# Changing a minibinder against an isocitrate lyase/phosphoenolpyruvate mutase family protein

The target, from Bacteroidota: MKSQYEKAVLFKKLHDDKSTFIIPNPWDIASTKILSYFGFKALATSSAAYSFSQGVADNKLPIDNVLVHLEEIASATDLPVSADLGNGFYDTPEKIFETIKKAAKTGIVGASIEDVNSKLAYPLEFATERVSAAVEASRKLDFPFILTARADNYFIGNPDIKDTIKRLQAYQDAGADVLFAPGIKTLEDIQSILHEIDRPLNVLMGIKESNLNFDDLSNIGVKRISLGASLYRNAMTTFIETVKHINQYGEFDYADKSINANEIYNLFISNSNNS

The starting binder: MKSKDEIEDDLSELFHLLAQGGIFTSSEMREASRRFEDLIEDGDGSEDELFSEVVEIIASVVEARNS

Here is the predicted structure of the unmutated complex.
């Protein structure tokens, strides 16, 4: 089992290297182990996927539930784990500082903080102070901790690329290690952001109405590609369709296409592919 | 009947909507947010009383702007 410090060094190296990497999003111990089996280099939690797995909407679980979840995920893998902390559970920079300190005790080696609450963006200077507090807490840890700052303009329905860039530049200047603007879909818009920042960019994929692939993103200099809740939603789509079919027709032949139980178990015990 | 968590979500929505409409500076937002967080942690009373306290936080920050 790798220590948190060893995971942190690996995670920092991934961001220092020139290569693009995918950081997929588990929601439980099983999905964590499966993703580790398939040779990904790092994992990120998803607040949306976790919330859905608990039967509630995103941003409805209290911080203590999320901290337990983070510890479970980080303990299930030798991979570095970054936490989606949403908006950090509080408004004030002082509380954001404390959130990062608490989250770091779970075994994670990075986190993201978004700049919205109740679908409303914080004023830019205040949002920047929140990022600055998260960065300060990160730097006081005795291991590398990658802080990602999210500008959620597109997610709250205000698709303003100029304000997004302005926010990301402010967060970069506040010391954020990685920048992220979920909901940006086109290569042109991603390139516009890349031209205006100096820090690594994370891009969310697994979104509807996008044809971008790994090579498209890697070739323009995207560092990190996350999948949000899309793996969860894909798995649940099959689950829901199967349940509807059983309800409508009373047929059980889906079992013929299902993975065998021993094949599932082998994914949990075959973890030597991780570095 | 609303749970405590549901009341707090509604209070947070009101707070952020009113703060956005006030176009707060960072200093104003910090002060308003500190008082709101204290209200959530320590406040008691009916839902209506808590909503009134949120409005009062916003109003007092706006009024202080003229000092």

All structures and binding outcomes here are computed predictions, not laboratory measurements.

## Round 1: p.Asp9Ile + p.Ser12His + p.Glu13Thr

Q: In the binder's first helix, Asp9 forms a salt bridge with target Lys60, Ser12 hydrogen-bonds to target Asn117, and Glu13 rests against target Ser118. What does replacing all three do?

A: Predicted binding is about the same, so the starting design remains the incumbent. Ile9 lies against target Lys60, while His12 and Thr13 only graze the target. The original contacts may be dispensable, or the changes may offset one another.

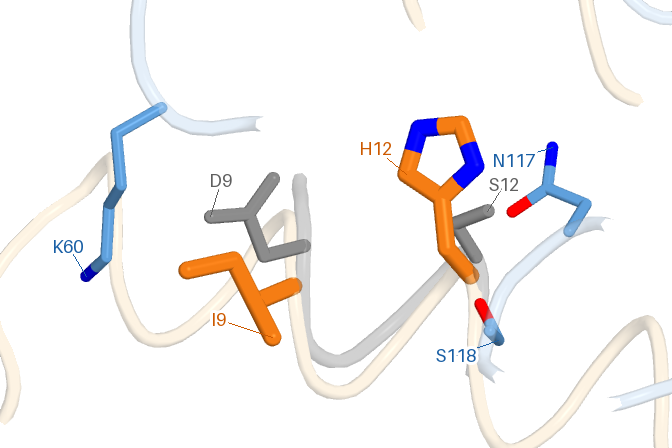
The changes p.Ser12His and p.Asp9Ile near target Lys60, Asn117 and Ser118, with old side chains gray, new ones orange and target residues blue. Each close-up shows one of several predicted models, with close polar atoms joined by dashes; only those that persist from model to model count as bonds in the text.

## Round 2: p.Glu37Lys

Q: Glu37, in the binder's second helix, hydrogen-bonds to the backbone of target Asp91 and Thr92. It also bonds to and leans on Thr92's side chain, but sits near Asp91's negative charge. How does lysine fare?

A: The change is expected to hurt badly and is dropped. The binder can no longer be placed reliably. Backbone NH groups need a hydrogen-bond acceptor, which lysine's side chain lacks, and that probably outweighs any relief from repulsion.

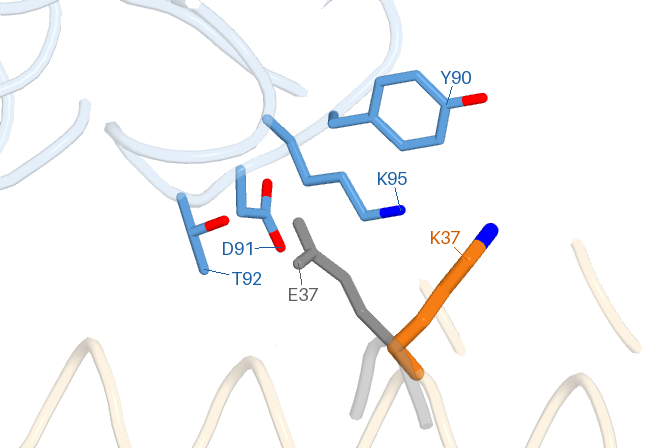
The change p.Glu37Lys beside target Tyr90, Asp91, Thr92 and Lys95.

## Round 3: p.Gln20Arg + p.Phe36Tyr + p.Glu41Arg

Q: Binder Gln20, in the first helix, contacts target Leu120. In the second, Phe36 brushes target Asp91 and Glu41 forms a salt bridge with target Lys95. What follows from changing them together?

A: The variant is a poorer predicted binder, and the incumbent stays. Arg20 and Tyr36 keep the old contacts, and binder Ser33 now meets target Asp91. Arg41 puts a positive charge beside target Lys95, a plausible cause, although it is not tested alone.

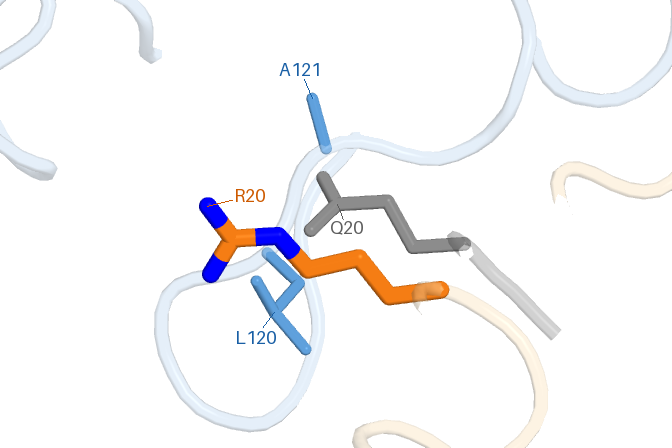
The change p.Gln20Arg with target Leu120 and Ala121.

## Round 4: p.Ser12Gly + p.Met29Arg + p.Glu37Asp

Q: Binder Ser12 bonds to target Asn117, second-helix Met29 nestles against target Tyr122, Pro123 and Phe126, and Glu37 holds the target's Asp91–Thr92 loop. How do glycine, arginine and aspartate compare?

A: They are predicted to diminish binding sharply and are discarded. No dependable arrangement emerges, so new contacts are unknown. Any could contribute: glycine tends to destabilize helices, arginine brings charge to a nonpolar patch, and aspartate has less reach than glutamate.

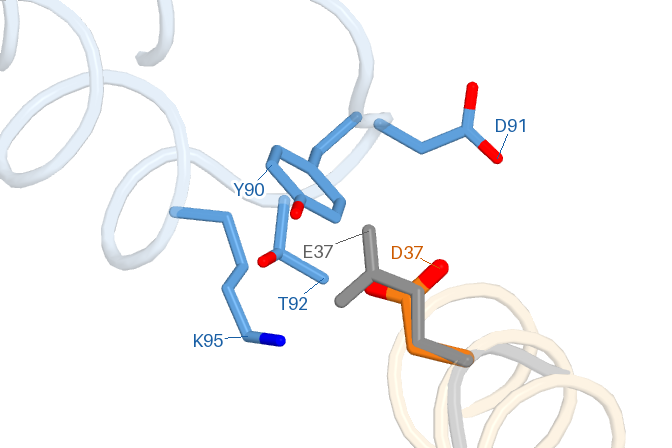
The change p.Glu37Asp, overlaid on the earlier design's pose, near target Tyr90, Asp91, Thr92 and Lys95.

## Round 5: p.Ser26Asn

Q: Ser26, in the binder's second helix, sits against target Glu125 and Phe126 and hydrogen-bonds to target Glu129. What does a larger polar side chain do?

A: Asparagine is inferior by the score, so serine stays. Asn26 keeps the contacts with target Glu125 and Glu129 but loses Phe126, suggesting that a small residue fits more snugly against this target helix.

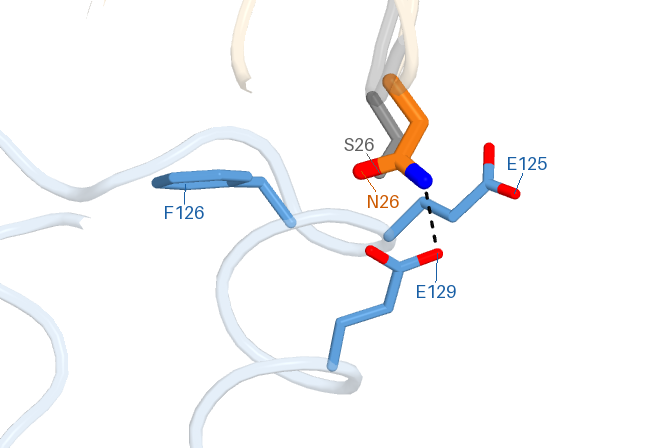
The change p.Ser26Asn facing target Glu125, Phe126 and Glu129.

## Round 6: p.Asp9Gln + p.Phe24Tyr + p.Met29Leu

Q: Binder Asp9 pairs with target Lys60, Phe24 in the binder's loop skims target Pro123, and Met29 covers target Tyr122, Pro123 and Phe126. What comes of these three changes?

A: The result is a far poorer predicted binder, with no trustworthy placement, and is set aside. Branched leucine may fit the aromatic patch less well than flexible methionine, but the other changes cannot be ruled out.

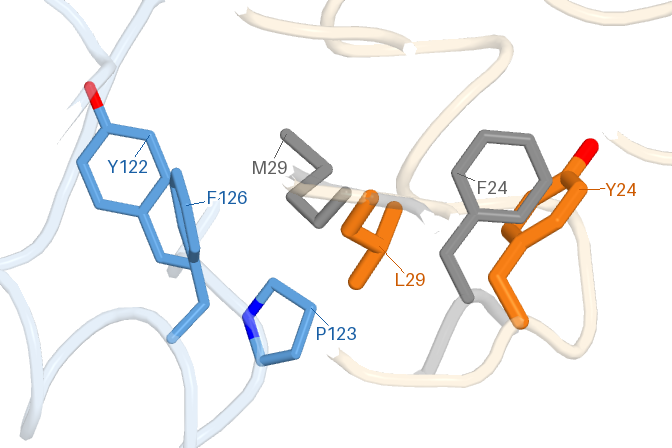
The changes p.Met29Leu and p.Phe24Tyr, overlaid on the earlier design's pose, with target Tyr122, Pro123 and Phe126.

## Round 7: p.His16Phe

Q: His16, in the binder's first helix, touches target Asp91 and Asn117 and hydrogen-bonds to the former. How does a nonpolar ring compare?

A: It is expected to hurt, and histidine is retained. Phe16 touches both residues and also target Tyr122, but cannot form the hydrogen bond. That bond seems worth more than the added packing.

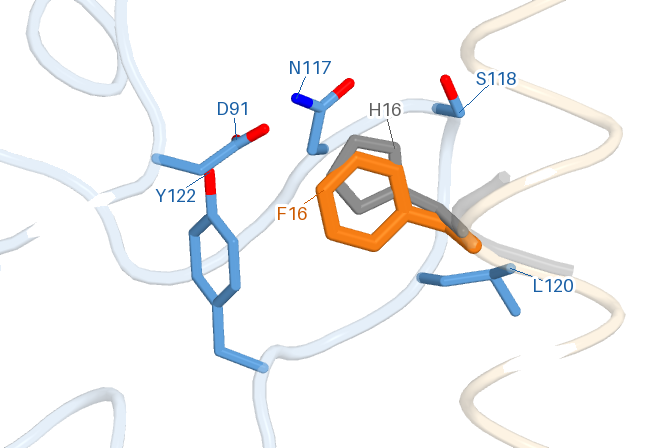
The change p.His16Phe among target Asp91, Asn117, Ser118, Leu120 and Tyr122.

## Round 8: p.Asp5His + p.Glu13Asp + p.Thr25Asp

Q: Binder Asp5, in the first helix, and Thr25, in the loop, have no consistent target partner, while Glu13 rests on target Ser118. What is the effect of this trio?

A: It is predicted to boost binding, and the variant becomes the incumbent. His5 bonds to the backbone of target Lys60 and lies against Pro62, Asp13 bonds to target Ser118, and Asp25 grazes target Pro123.

Elsewhere, binder Gln20 gains a bond to target Leu120's backbone and contact with Tyr122, and binder Ser33 meets target Asp91. Binder Asp9 loses its salt bridge, Ser26 its bond to target Glu129, and Arg30 its contact with target Pro93. The new foothold at position 5 may explain the gain, but no change is isolated.

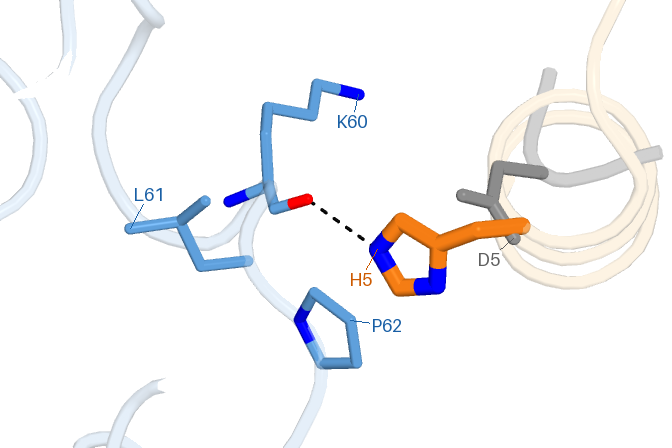
The change p.Asp5His beside target Lys60, Leu61 and Pro62.

## Round 9: p.Glu37Ser

Q: Binder Glu37 still bonds to target Asp91 and Thr92, close to the former's negative charge. What happens with a short, neutral side chain?

A: Serine makes a poorer predicted binder and is not kept. It only brushes target Thr92 and Lys95, probably lacking the reach for the loop's hydrogen bonds. Binder His16 also loses its packing against target Asp91, and binder Gln20 its newly gained contacts.

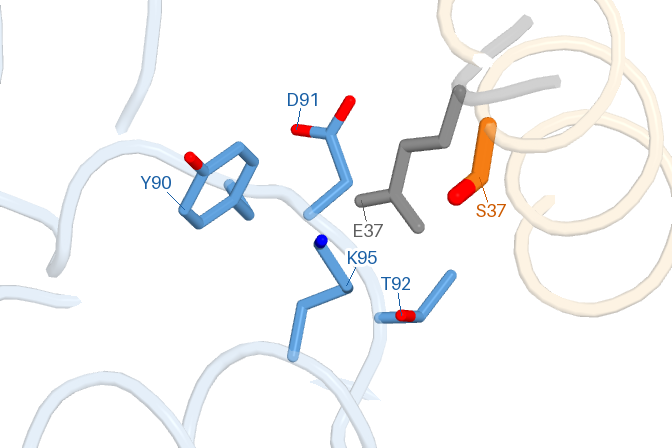
The change p.Glu37Ser near target Tyr90, Asp91, Thr92 and Lys95.

## Round 10: p.Ser26Arg

Q: In the incumbent, Ser26 touches target Glu125 and Phe126 and bonds to the latter's backbone. How does arginine fare in this acidic neighborhood?

A: By the score it is inferior, so the incumbent holds. Arg26 keeps both neighbors and forms a salt bridge with target Glu129, while binder Arg30 picks up target Pro93 and Glu94. These gains do not explain the result; bulk may carry a cost here.

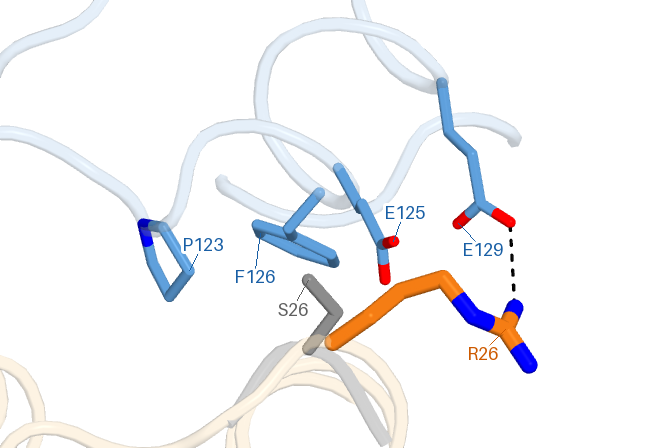
The change p.Ser26Arg with target Pro123, Glu125, Phe126 and Glu129.

## Round 11: p.Arg30Glu

Q: Arg30, in the binder's second helix, lies on target Phe126 and forms a salt bridge with target Glu129. What does reversing its charge do?

A: The reversal is predicted to diminish binding greatly and is rejected. The binder's position becomes uncertain. Glutamate would face target Glu129 and nearby Glu94, likely turning attraction into repulsion.

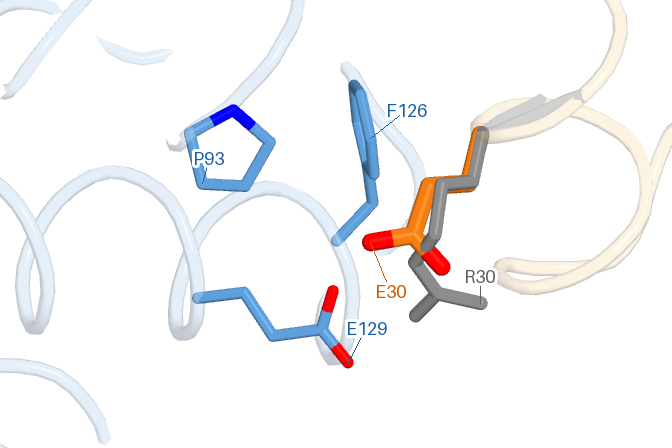
The change p.Arg30Glu, overlaid on the earlier design's pose, near target Pro93, Phe126 and Glu129.

## Round 12: p.Asp13Asn

Q: Binder Asp13 hydrogen-bonds to target Ser118. What if it keeps its shape but loses its charge?

A: Predicted binding hardly moves, and Asp13 stays. Asn13 makes the same bond, which suggests that charge is optional here. Binder Asp9 regains its salt bridge with target Lys60, while binder Gln20 loses target Tyr122 and the bond to Leu120.

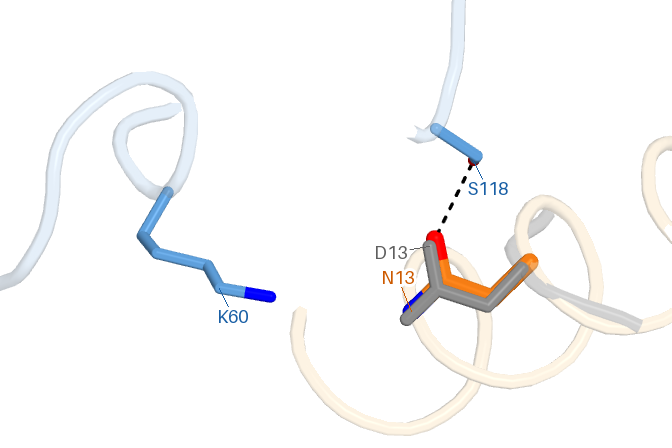
The change p.Asp13Asn beside target Lys60 and Ser118.

## Round 13: p.Ser26Ala

Q: Binder Ser26 rests on target Glu125 and Phe126, bonding to the latter's backbone. What does removing its hydroxyl do?

A: This is expected neither to help nor to hurt, leaving the incumbent in place. Ala26 keeps both neighbors without the bond, and binder Gln20 again loses target Tyr122 and the Leu120 bond. Given the asparagine and arginine results, small size appears to matter more than hydrogen bonding.

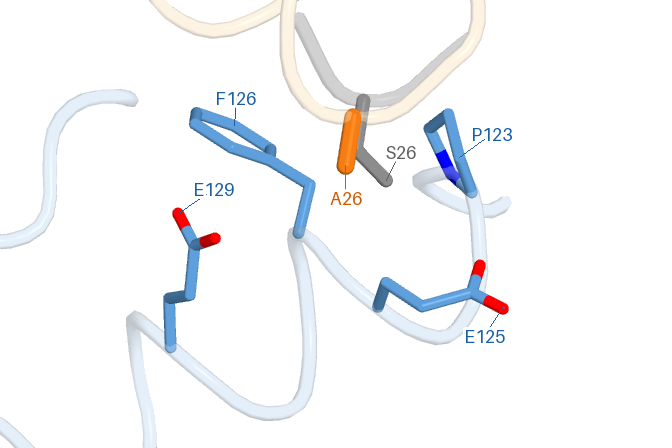
The change p.Ser26Ala facing target Pro123, Glu125, Phe126 and Glu129.

## Round 14: p.Gln20Leu

Q: Binder Gln20 bonds to the backbone of target Leu120 and Ala121 and lies against target Leu120 and Tyr122. How does a nonpolar side chain compare?

A: Leucine is superior by the score, giving a new incumbent. Leu20 gives up the hydrogen bonds but still contacts target Leu120 and Tyr122. Covering these hydrophobic side chains probably counts for more than polar bonds that come and go between variants.

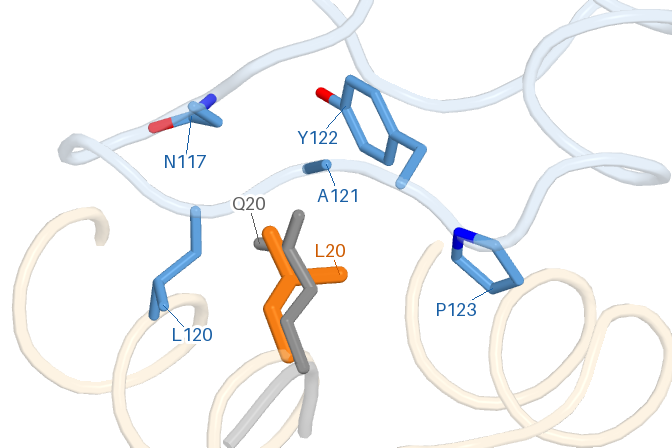
The change p.Gln20Leu among target Asn117, Leu120, Ala121, Tyr122 and Pro123.

## Round 15: p.His5Phe + p.Leu20His + p.Glu37Ser

Q: Binder His5 bonds to target Lys60's backbone and touches Pro62. Binder Leu20 covers target Leu120 and Tyr122, and binder Glu37 bonds to target Asp91 and Thr92 while touching Lys95. What does replacing all three bring?

A: The combination is expected to hurt severely and is dropped. Phe5 contacts target Lys60, Leu61 and Pro62 without the bond, His20 keeps only target Leu120, and Ser37 merely skims target Lys95. Binder Gly21 gains a backbone bond with target Ala121, and binder Ser33 leaves target Asp91. Ser37 likely contributes, given round 9, but each change's share is unknown.

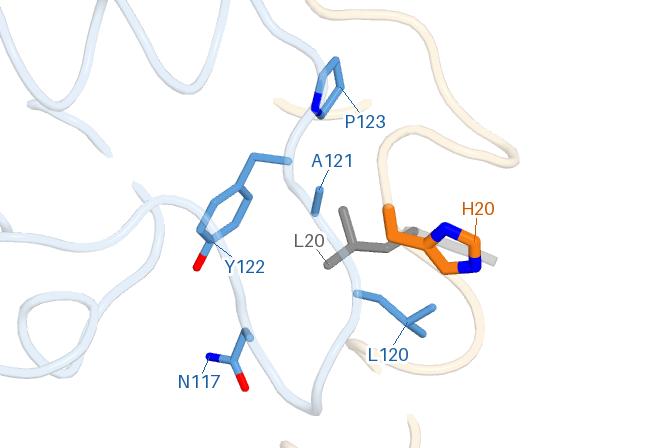
The change p.Leu20His among target Asn117, Leu120, Ala121, Tyr122 and Pro123.

## The final design: p.Asp5His + p.Glu13Asp + p.Gln20Leu + p.Thr25Asp

The round 14 incumbent is the best overall, and a far better predicted binder than the start.

Its sequence: MKSKHEIEDDLSDLFHLLALGGIFDSSEMREASRRFEDLIEDGDGSEDELFSEVVEIIASVVEARNS

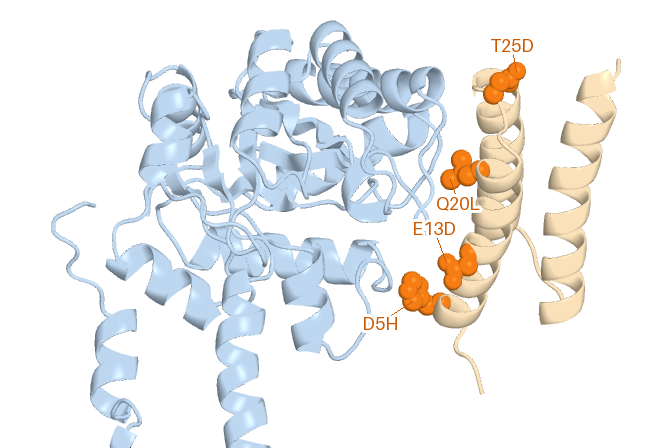
The final complex, with the target pale blue, the binder pale orange and side chains that differ from the start as orange spheres.

## What this target wants from a binder

On the binder's second helix, the predictions favor glutamate at 37 to reach the target's Asp91–Thr92 backbone, arginine at 30 to pair with target Glu94 and Glu129, and serine or alanine at 26. Binder Met29, against target Tyr122, Pro123 and Phe126, and binder Glu41, opposite target Lys95, also look worth keeping, though neither is changed alone.

On the first helix, they favor histidine at 16 to hydrogen-bond with target Asp91 and Asn117, and leucine at 20 against target Leu120 and Tyr122. Binder His5 extends the interface to target Lys60 and Pro62, but its support comes from a combined change. Positions 9 and 13 appear more tolerant, although both meet target Lys60 in the final model, Asp13 through a salt bridge.

The predictions argue against reversing the charge at 30 or 37, trimming 37 to serine, enlarging 26, or placing a nonpolar ring at 16.